# Mutating a nanobody against a Caulobacter DUF3768 protein

The surface this nanobody covers is mostly β-strand, bordered by loops and helices, and it mixes greasy, aromatic and charged side chains. It belongs to a DUF3768 domain-containing protein from an unclassified Caulobacter, and the sequence here may be just one domain of that protein.

Target: MALTRRVAAVAQLNDEHRAYPGPGWVLSAGVEALGAERRAAITLAVKAYDAFGVDADPIGERSFGAFEAAGCRLVWVIEYYDLNYQHGSLNPGDPRVTRRLLKVMLAEEYRPGVRR

Starting nanobody: QVQLQESGGGLVQAGGSLRLSCAASGSISSNYPMGWYRQAPGKEREFVAGIVPGGGTGYADSVKGRFTISRDNAKNTVYLQMNSLKPEDTAVYYCAVVSPDSIGGNLFSVSNAAYWGQGTQVTVSS

Structure prediction before any mutation:
């Protein structure tokens, strides 16, 4: 099925991006303020995240996770941008036209669908 | 406290080059997206170039191919190399830290900038 193959390609790229912290990762102001030790623990927890299931990841893209680490309630999210970071990617399964940013933030900082 | 200081502006003839620097001080880490913006008299401030952690870059269409953004993490400094300058590039140029908390949309929109520098004037004469 073409749709299933596209979702699998997106999920594989998201797994690859999450596996290598640093390039294309952005920590929120709240996470940055926690200090180096707690930030490192949070980074490892994002890298190790595996709580994907039908309820948590119904589309199967593995682009989001809510978790607890270092005494904080947190989320991570992968956003798909065009090559200039000005629009969403037209094809998140194609890295030639997609820039990924993985954002890690405190759960209280996460406001999906609201732009500030 | 976050502090940004732009330098490198000045007067240059059309076709010339300038290199702008933005030195970040205080608690800013290399984990923040950063951008260059400009504002010509009587116009709204607009995006010019941006850089994300890990080195990915983006450019406004009007400067693509002529301007290059780069970052030196050891110096906590972002640069804008401006080549083939045109009179239309005349503006005050601002460095900004982009809010890491923003979700979706245009990453480098003016509304996503959390901290601004004081600006440096670039004037391109014909």
């Amino acid at each position: 099925m073409a749709l299933t193959r596209r979702v699998a390609a997106v999920a594989q790229l998201n797994d690859e991006h999450r596996a290598y912290p640093g390039p294309g990762w952005v920590l929120s102001a709240g996470v940055e303020a926690l200090g180096a030790e707690r930030r490192a623990a949070i980074t490892l927890a994002v890298k190790a995240y595996d709580a994907f299931g039908v309820d948590a990841d119904p589309i199967g893209e593995r682009s989001f996770g809510a978790f607890e680490a270092a005494g904080c309630r947190l989320v991570w999210v992968i956003e798909y941008y065009d090559l200039n970071y000005q629009h969403g990617s037209l094809n998140p399964g194609d890295p030639r036209v997609t820039r990924r940013l993985l954002k890690v933030m405190l759960a209280e900082e996460y406001r999906p669908g609201v732009r500030r | 406290q976050v502090q940004l200081q732009e330098s490198g502006g000045g007067l240059v003839q059309a076709g010339g080059s300038l290199r702008l620097s933005c030195a970040a001080s205080g608690s800013i880490s290399s984990n923040y997206p950063m951008g260059w913006y400009r504002q010509a008299p009587g116009k709204e401030r607009e995006f010019v170039a941006g850089i994300v952690p890990g080195g990915g870059t983006g450019y406004a269409d009007s400067v693509k191919g002529r301007f290059t953004i780069s970052r030196d993490n050891a110096k906590n400094t972002v640069y804008l190399q401006m080549n083939s300058l045109k009179p239309e590039d005349t503006a005050v140029y601002y460095c900004a830290v982009v809010s890491p908390d923003s979700i979706g949309g245009n990453l480098f929109s003016v509304s996503n900038a959390a901290y601004w520098g004081q600006g440096t004037q670039v004037t391109v004469s014909s």

Residues are numbered sequentially along each chain, without an antibody numbering scheme. Every structure and every change in binding below is computed from modelled interfaces, and none is measured.

All three of the binder's recognition loops touch the target. CDR1 sits by the target's Val26 and Glu32, CDR2 runs past Tyr85 and Arg99, and CDR3 lies across strands bearing Glu79, Tyr81 and Lys103. Each design is built on the current lead, the best sequence so far, and compared with it.

## 1. Tyr59→Arg and Pro100→Ile

Carrying Tyr59→Arg and Pro100→Ile, the binder is predicted to attach more firmly. In CDR2, Arg59 keeps the backbone hydrogen bonds that tyrosine made to the target's Asn84 and Gln86.

The visible change is in CDR3. Pro100 rested only on the target's Ser28, while Ile100 also packs against Val26, Leu27 and Lys103 and hydrogen-bonds to Lys103 through its backbone. Isoleucine offers a branched greasy side chain and the backbone NH that proline lacks. That may explain the gain, though neither mutation is tested alone. Both enter the lead.

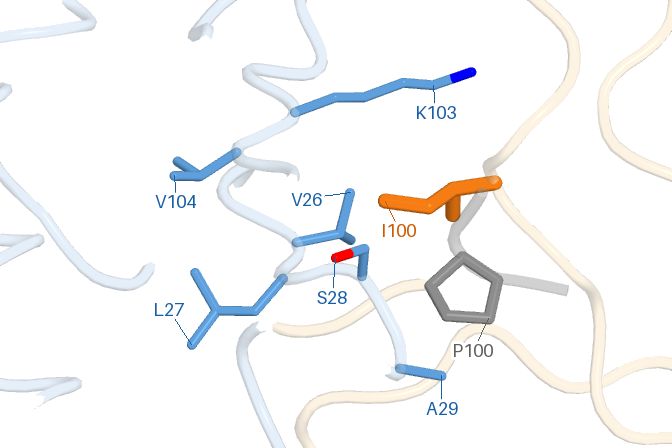
Pro100→Ile beside the target's Val26, Leu27, Ser28 and Lys103, with the old side chain gray, the new one orange and target residues blue. These views use one predicted model apiece and draw its polar contacts as dashes; only those that persist from model to model count as bonds in the text.

## 2. Val52→Leu and Gly56→Leu

Per the model, Val52→Leu and Gly56→Leu together probably enhance recognition of the target. Leu52 leans on the target's Tyr85, as valine did. Gly56 only grazed Tyr85 and Arg99, whereas Leu56 packs against Pro23 and Tyr85. The binder's Tyr32 also picks up the target's Ala29.

Covering the proline and tyrosine rings with hydrocarbon plausibly helps, but the two CDR2 mutations share the credit. Both are carried forward.

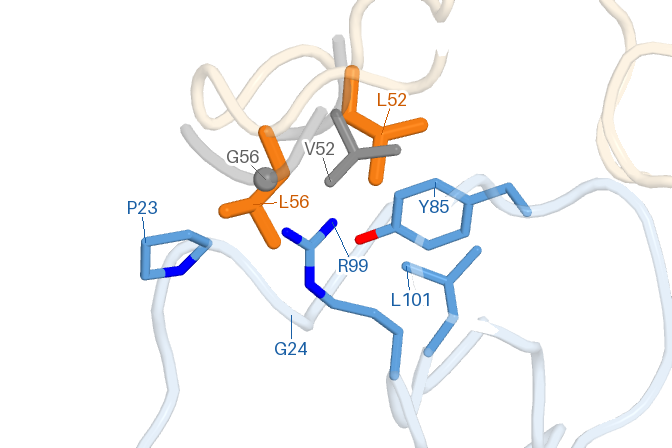
Val52→Leu and Gly56→Leu near the target's Pro23, Tyr85, Arg99 and Leu101.

## 3. Ile100→Arg and Leu107→Trp

Compared with the current lead, Ile100→Arg and Leu107→Trp produce far looser predicted binding. The model cannot place this binder reliably, so there are no new contacts to read.

In the lead, Ile100 covers the patch around the target's Val26, and Leu107 nestles against Tyr81, Tyr85 and Leu101. A charge at the first site or a bulky double ring at the second could disrupt the fit. Neither is kept.

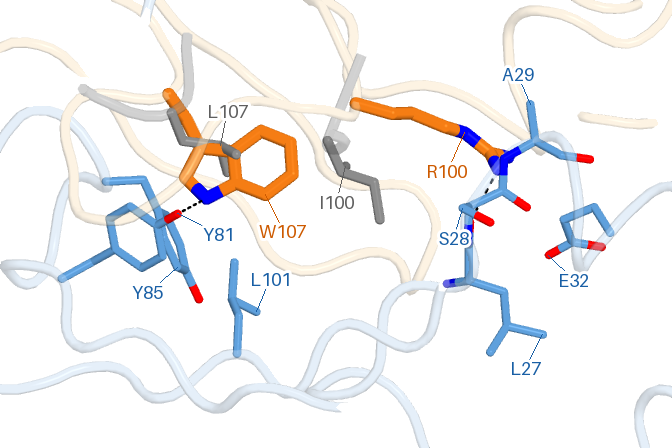
Ile100→Arg and Leu107→Trp with the target's Leu27, Ser28, Tyr81, Tyr85 and Leu101.

## 4. Leu52→Met

As for Leu52→Met, the binder ends up binding worse in the prediction. Methionine keeps the contact with the target's Tyr85 and reaches Leu101 as well, but the binder's Ile100 loses touch with the target's Leu27. The extra reach may come at the cost of fit elsewhere, so Leu52 stays.

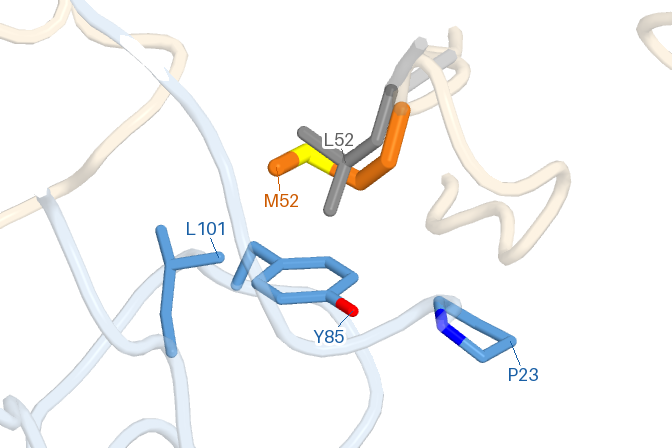
Leu52→Met beside the target's Pro23, Tyr85 and Leu101.

## 5. Gly54→Asn and Phe108→Tyr

With Gly54→Asn and Phe108→Tyr, the binder is expected to attach less firmly. Gly54 hardly met the target's Pro23, while Asn54 packs against it and hydrogen-bonds to its backbone. Tyr108 rests on the target's Tyr85 as phenylalanine did.

Meanwhile, both leucines at 56 and 107 in the binder lose a target partner, Pro23 and Leu101 respectively. The new hydrogen bond may not repay that lost packing. The pair is dropped.

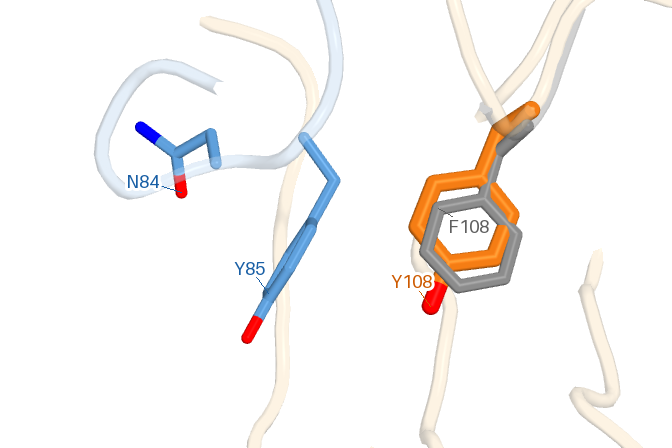
Phe108→Tyr next to the target's Asn84 and Tyr85.

## 6. Asp101→Glu

According to the model, Asp101→Glu probably improves recognition. The binder's Asp101 sat near the target's Glu109, an awkward pairing of negative charges. Glutamate still has that problem, but with one more methylene it packs against the target's Ser28, Met105 and Glu109. The gain therefore seems to come from reach. Glu101 joins the lead.

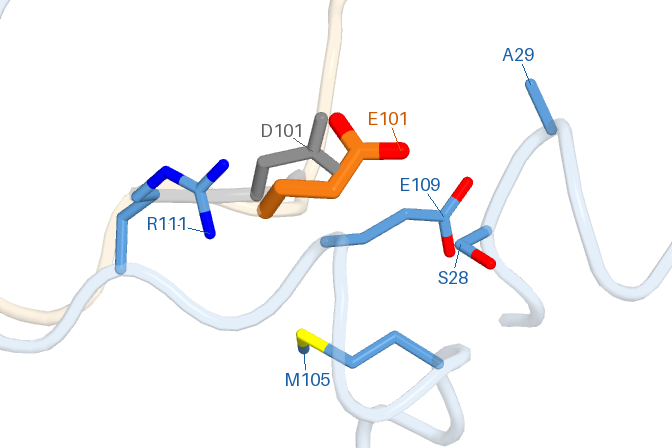
Asp101→Glu among the target's Ser28, Met105, Glu109 and Arg111.

## 7. Gly58→Ala

Set against the current lead, Gly58→Ala gives looser computed binding. Glycine only brushed the target's Asn84 and Tyr85. Alanine's methyl group packs on Asn84, but the binder's Leu56 loses a contact it has acquired with the target's Arg99.

These small changes do not clearly explain the result, although CDR2 may need glycine's flexibility or small size here. Gly58 remains.

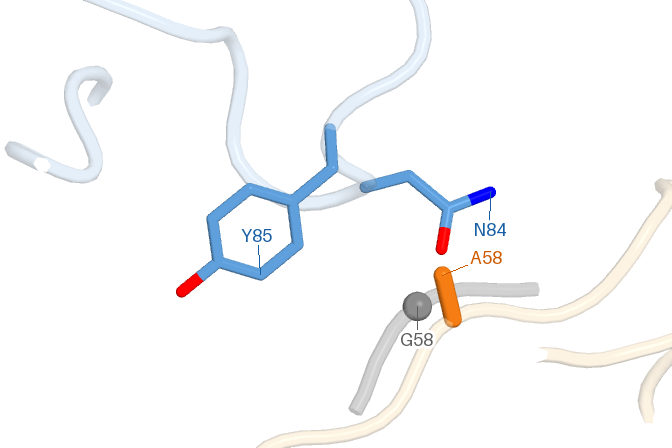
Gly58→Ala beside the target's Asn84 and Tyr85.

## 8. Asn31→Asp and Leu107→Ile

For Asn31→Asp and Leu107→Ile, the prediction is worse binding. Asp31 still touches the target's Glu32 but now puts a negative charge beside it. Ile107 keeps leucine's packing partners and loses the backbone-to-backbone hydrogen bond with the target's Tyr85.

The binder's Gly105 and Asn106 gain hydrogen bonds to the target's Tyr81 and Gln86, while Leu56 slips off Arg99. Charge repulsion, a shifted CDR3 or both could be responsible, and the lead is unchanged.

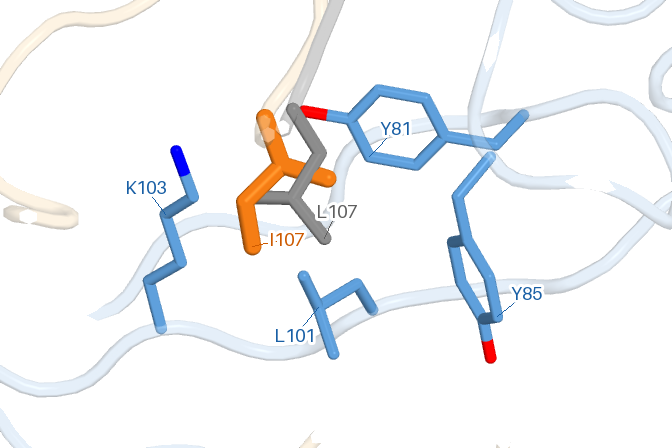
Leu107→Ile against the target's Tyr81, Tyr85, Leu101 and Lys103.

## 9. Leu56→Met

Carrying Leu56→Met, the binder is predicted to attach about as firmly as before. Methionine covers the target's Pro23 and Tyr85 as leucine does, but misses Arg99. This suggests that a greasy side chain over the rings matters more than the arginine contact. With no clear gain, Leu56 stays.

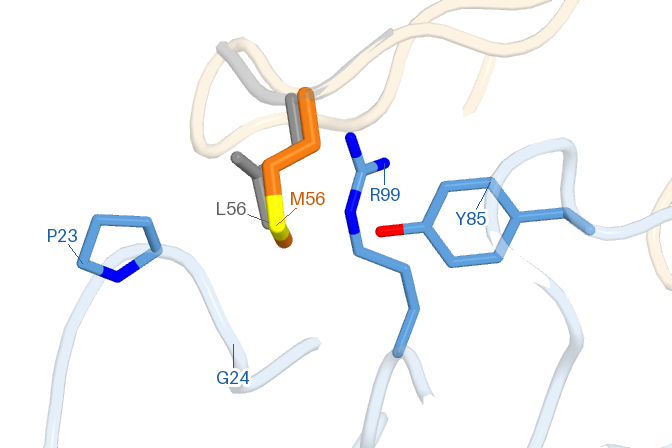
Leu56→Met near the target's Pro23, Tyr85 and Arg99.

## 10. Leu107→Asn

Per the model, Leu107→Asn probably impairs recognition severely. Asparagine touches only the target's Tyr81, giving up the packing on Tyr85 and Leu101 and the backbone hydrogen bond to Tyr85. The binder's Tyr32, Leu56 and Glu101 each lose a contact too.

Asparagine is close to leucine in size, so its polar amide is the likely misfit in this hydrophobic cluster. As a lone mutation, it gives direct evidence for the importance of Leu107, which is retained.

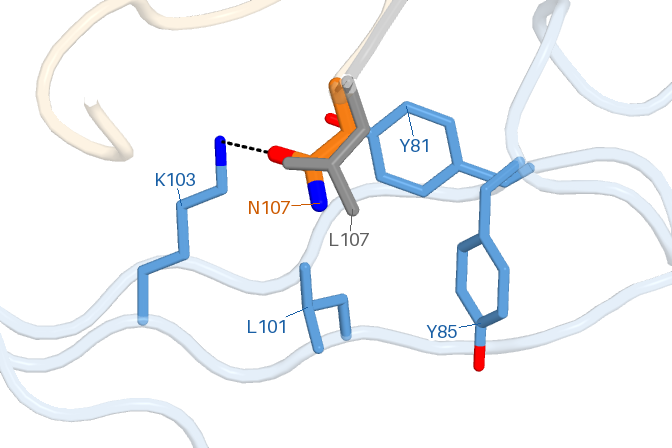
Leu107→Asn with the target's Tyr81, Tyr85, Leu101 and Lys103.

## 11. Leu52→Phe and Leu56→Asn

Relative to the current lead, Leu52→Phe and Leu56→Asn produce much looser modelled binding. Phe52 touches the target's Tyr85 and adds Leu101. Asn56 packs on Tyr85 and hydrogen-bonds to it, but leaves Pro23 and Arg99.

The binder's Leu107 also loses its packing on the target's Leu101 and its backbone bond to Tyr85. The larger ring may crowd Leu107, and the amide may be a poor cover for Pro23. Both mutations are discarded.

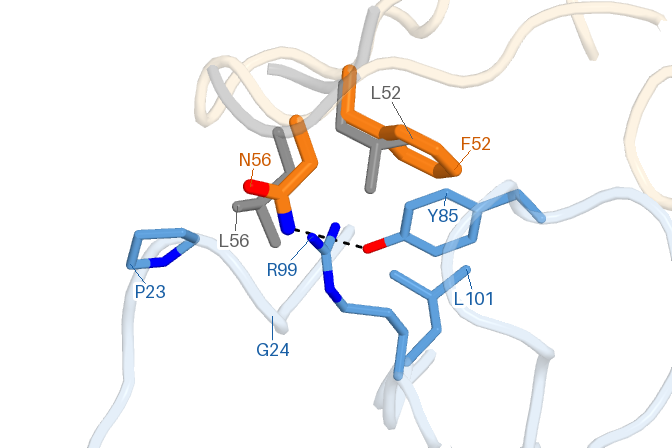
Leu52→Phe and Leu56→Asn around the target's Pro23, Tyr85, Arg99 and Leu101.

## 12. Phe108→Leu

As for Phe108→Leu, the binder is expected to bind worse. Leucine still meets the target's Tyr85, and the binder's Asn106 gains a hydrogen bond to the Gln86 backbone. However, the binder's Tyr32, Leu56 and Ile103 lose contact with the target's Glu32, Arg99 and Pro112, respectively. Phenylalanine's broad ring may seat the whole binder better, and it stays.

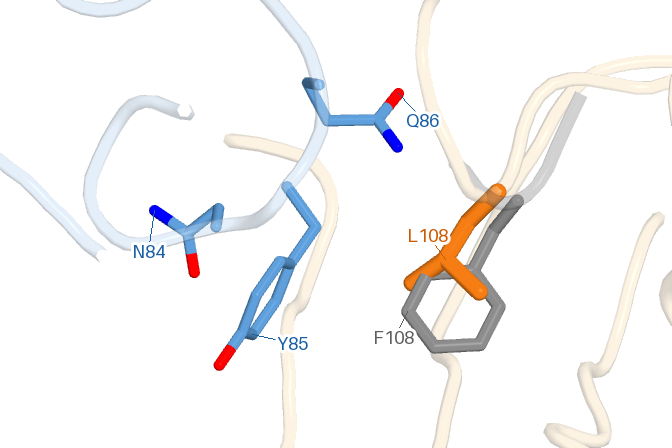
Phe108→Leu beside the target's Asn84, Tyr85 and Gln86.

## 13. Asn31→Leu and Phe108→Val

With Asn31→Leu and Phe108→Val, the binder is predicted to attach far less firmly, and no trustworthy pose emerges. Leucine removes the polar group facing the target's Glu32, while valine leaves much less side chain to meet Tyr85. Either could contribute, and neither is adopted.

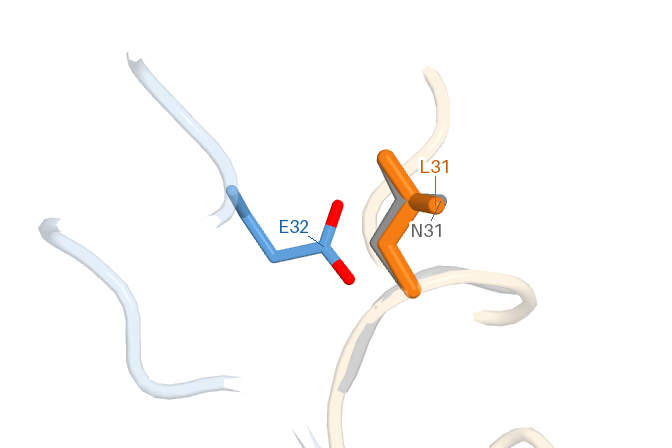
Asn31→Leu by the target's Glu32, with the variant laid onto the earlier design's pose.

## 14. Tyr32→Met

In the model, Tyr32→Met probably enhances recognition. The binder's Tyr32 packed against the target's Ala29 and Glu32. Methionine keeps only Ala29, but the neighboring Asn31 regains a hydrogen bond to Glu32 that it made in the starting design. A slimmer side chain may give the asparagine room to settle. Met32 enters the lead.

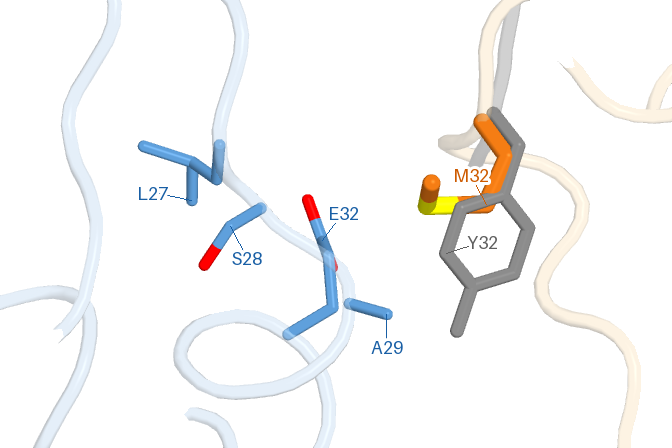
Tyr32→Met next to the target's Leu27, Ser28, Ala29 and Glu32.

## 15. Ile103→Leu and Leu107→Val

Compared with the current lead, Ile103→Leu and Leu107→Val yield looser predicted binding. Leu103 packs against the target's Glu79, Tyr110 and Pro112 as isoleucine did, but loses the backbone-to-backbone hydrogen bond with Arg111. Val107 keeps all of leucine's contacts, though a shorter side chain may fill the space less well.

At the target's Gln86, the binder's Asn106 gains a hydrogen bond and Arg59 loses one. The effects cannot be separated, and both mutations are dropped.

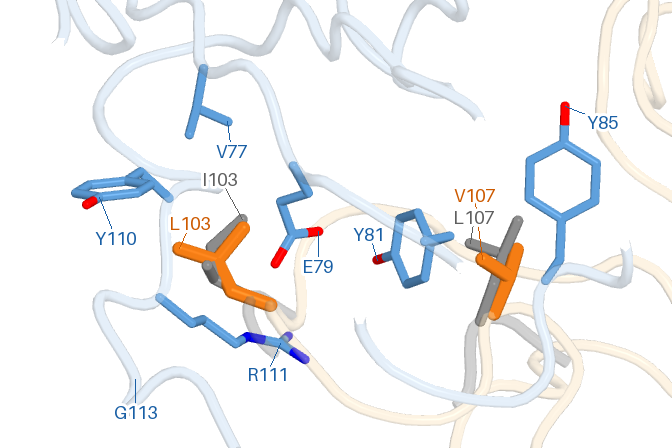
Ile103→Leu and Leu107→Val with the target's Glu79, Tyr81, Tyr85, Tyr110 and Arg111.

## 16. Asn31→His

As for Asn31→His, the binder is computed to bind about as well as before. Histidine packs against the target's Glu32 without asparagine's hydrogen bond, and the binder's Arg59 loses its backbone bond to Gln86. The bond to Glu32 thus seems dispensable with histidine in place, so it may not fully explain the gain from Met32. Asn31 stays.

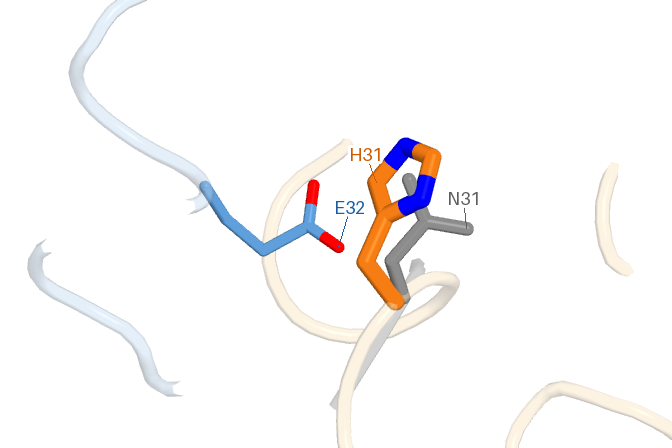
Asn31→His beside the target's Glu32.

## What this target wants from a binder

The best design overall is design 14, which carries Tyr32→Met, Val52→Leu, Gly56→Leu, Tyr59→Arg, Pro100→Ile and Asp101→Glu. It is predicted to bind far better than the starting nanobody, and its modelled interface is confident.

Final nanobody: QVQLQESGGGLVQAGGSLRLSCAASGSISSNMPMGWYRQAPGKEREFVAGILPGGLTGRADSVKGRFTISRDNAKNTVYLQMNSLKPEDTAVYYCAVVSIESIGGNLFSVSNAAYWGQGTQVTVSS

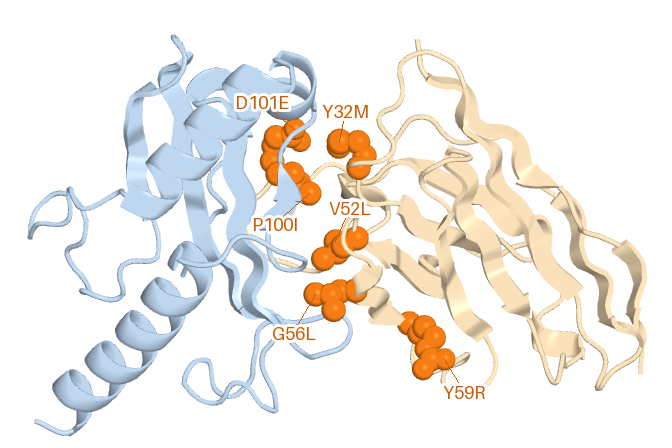
The whole final complex, with the target pale blue, the binder pale orange and side chains that differ from the start as orange spheres.

Above all, the predictions favor hydrophobic packing around the target's Tyr85. On the binder, that means leucine at 107, also meeting the target's Tyr81 and Leu101, phenylalanine at 108, leucine at 52, and leucine or methionine at 56 to cover the target's Pro23.

Elsewhere in CDR3, the favored designs have Ile100 over the target's Val26 and Leu27, Glu101 reaching Met105, and Ile103 against Tyr110 and Pro112, all supported by backbone hydrogen bonds. In CDR1, the predictions prefer methionine at 32 and accept asparagine or histidine at 31, opposite the target's glutamate.

They argue against a polar residue at binder position 107, methionine at 52, alanine at 58 and the loss of the ring at 108. Arginine at 100, tryptophan at 107, phenylalanine at 52, asparagine at 56 and aspartate at 31 are also suspect, though each appears only in a pair. Several designs gain a hydrogen bond and still fare worse, so the predictions favor new polar contacts only where the existing packing survives.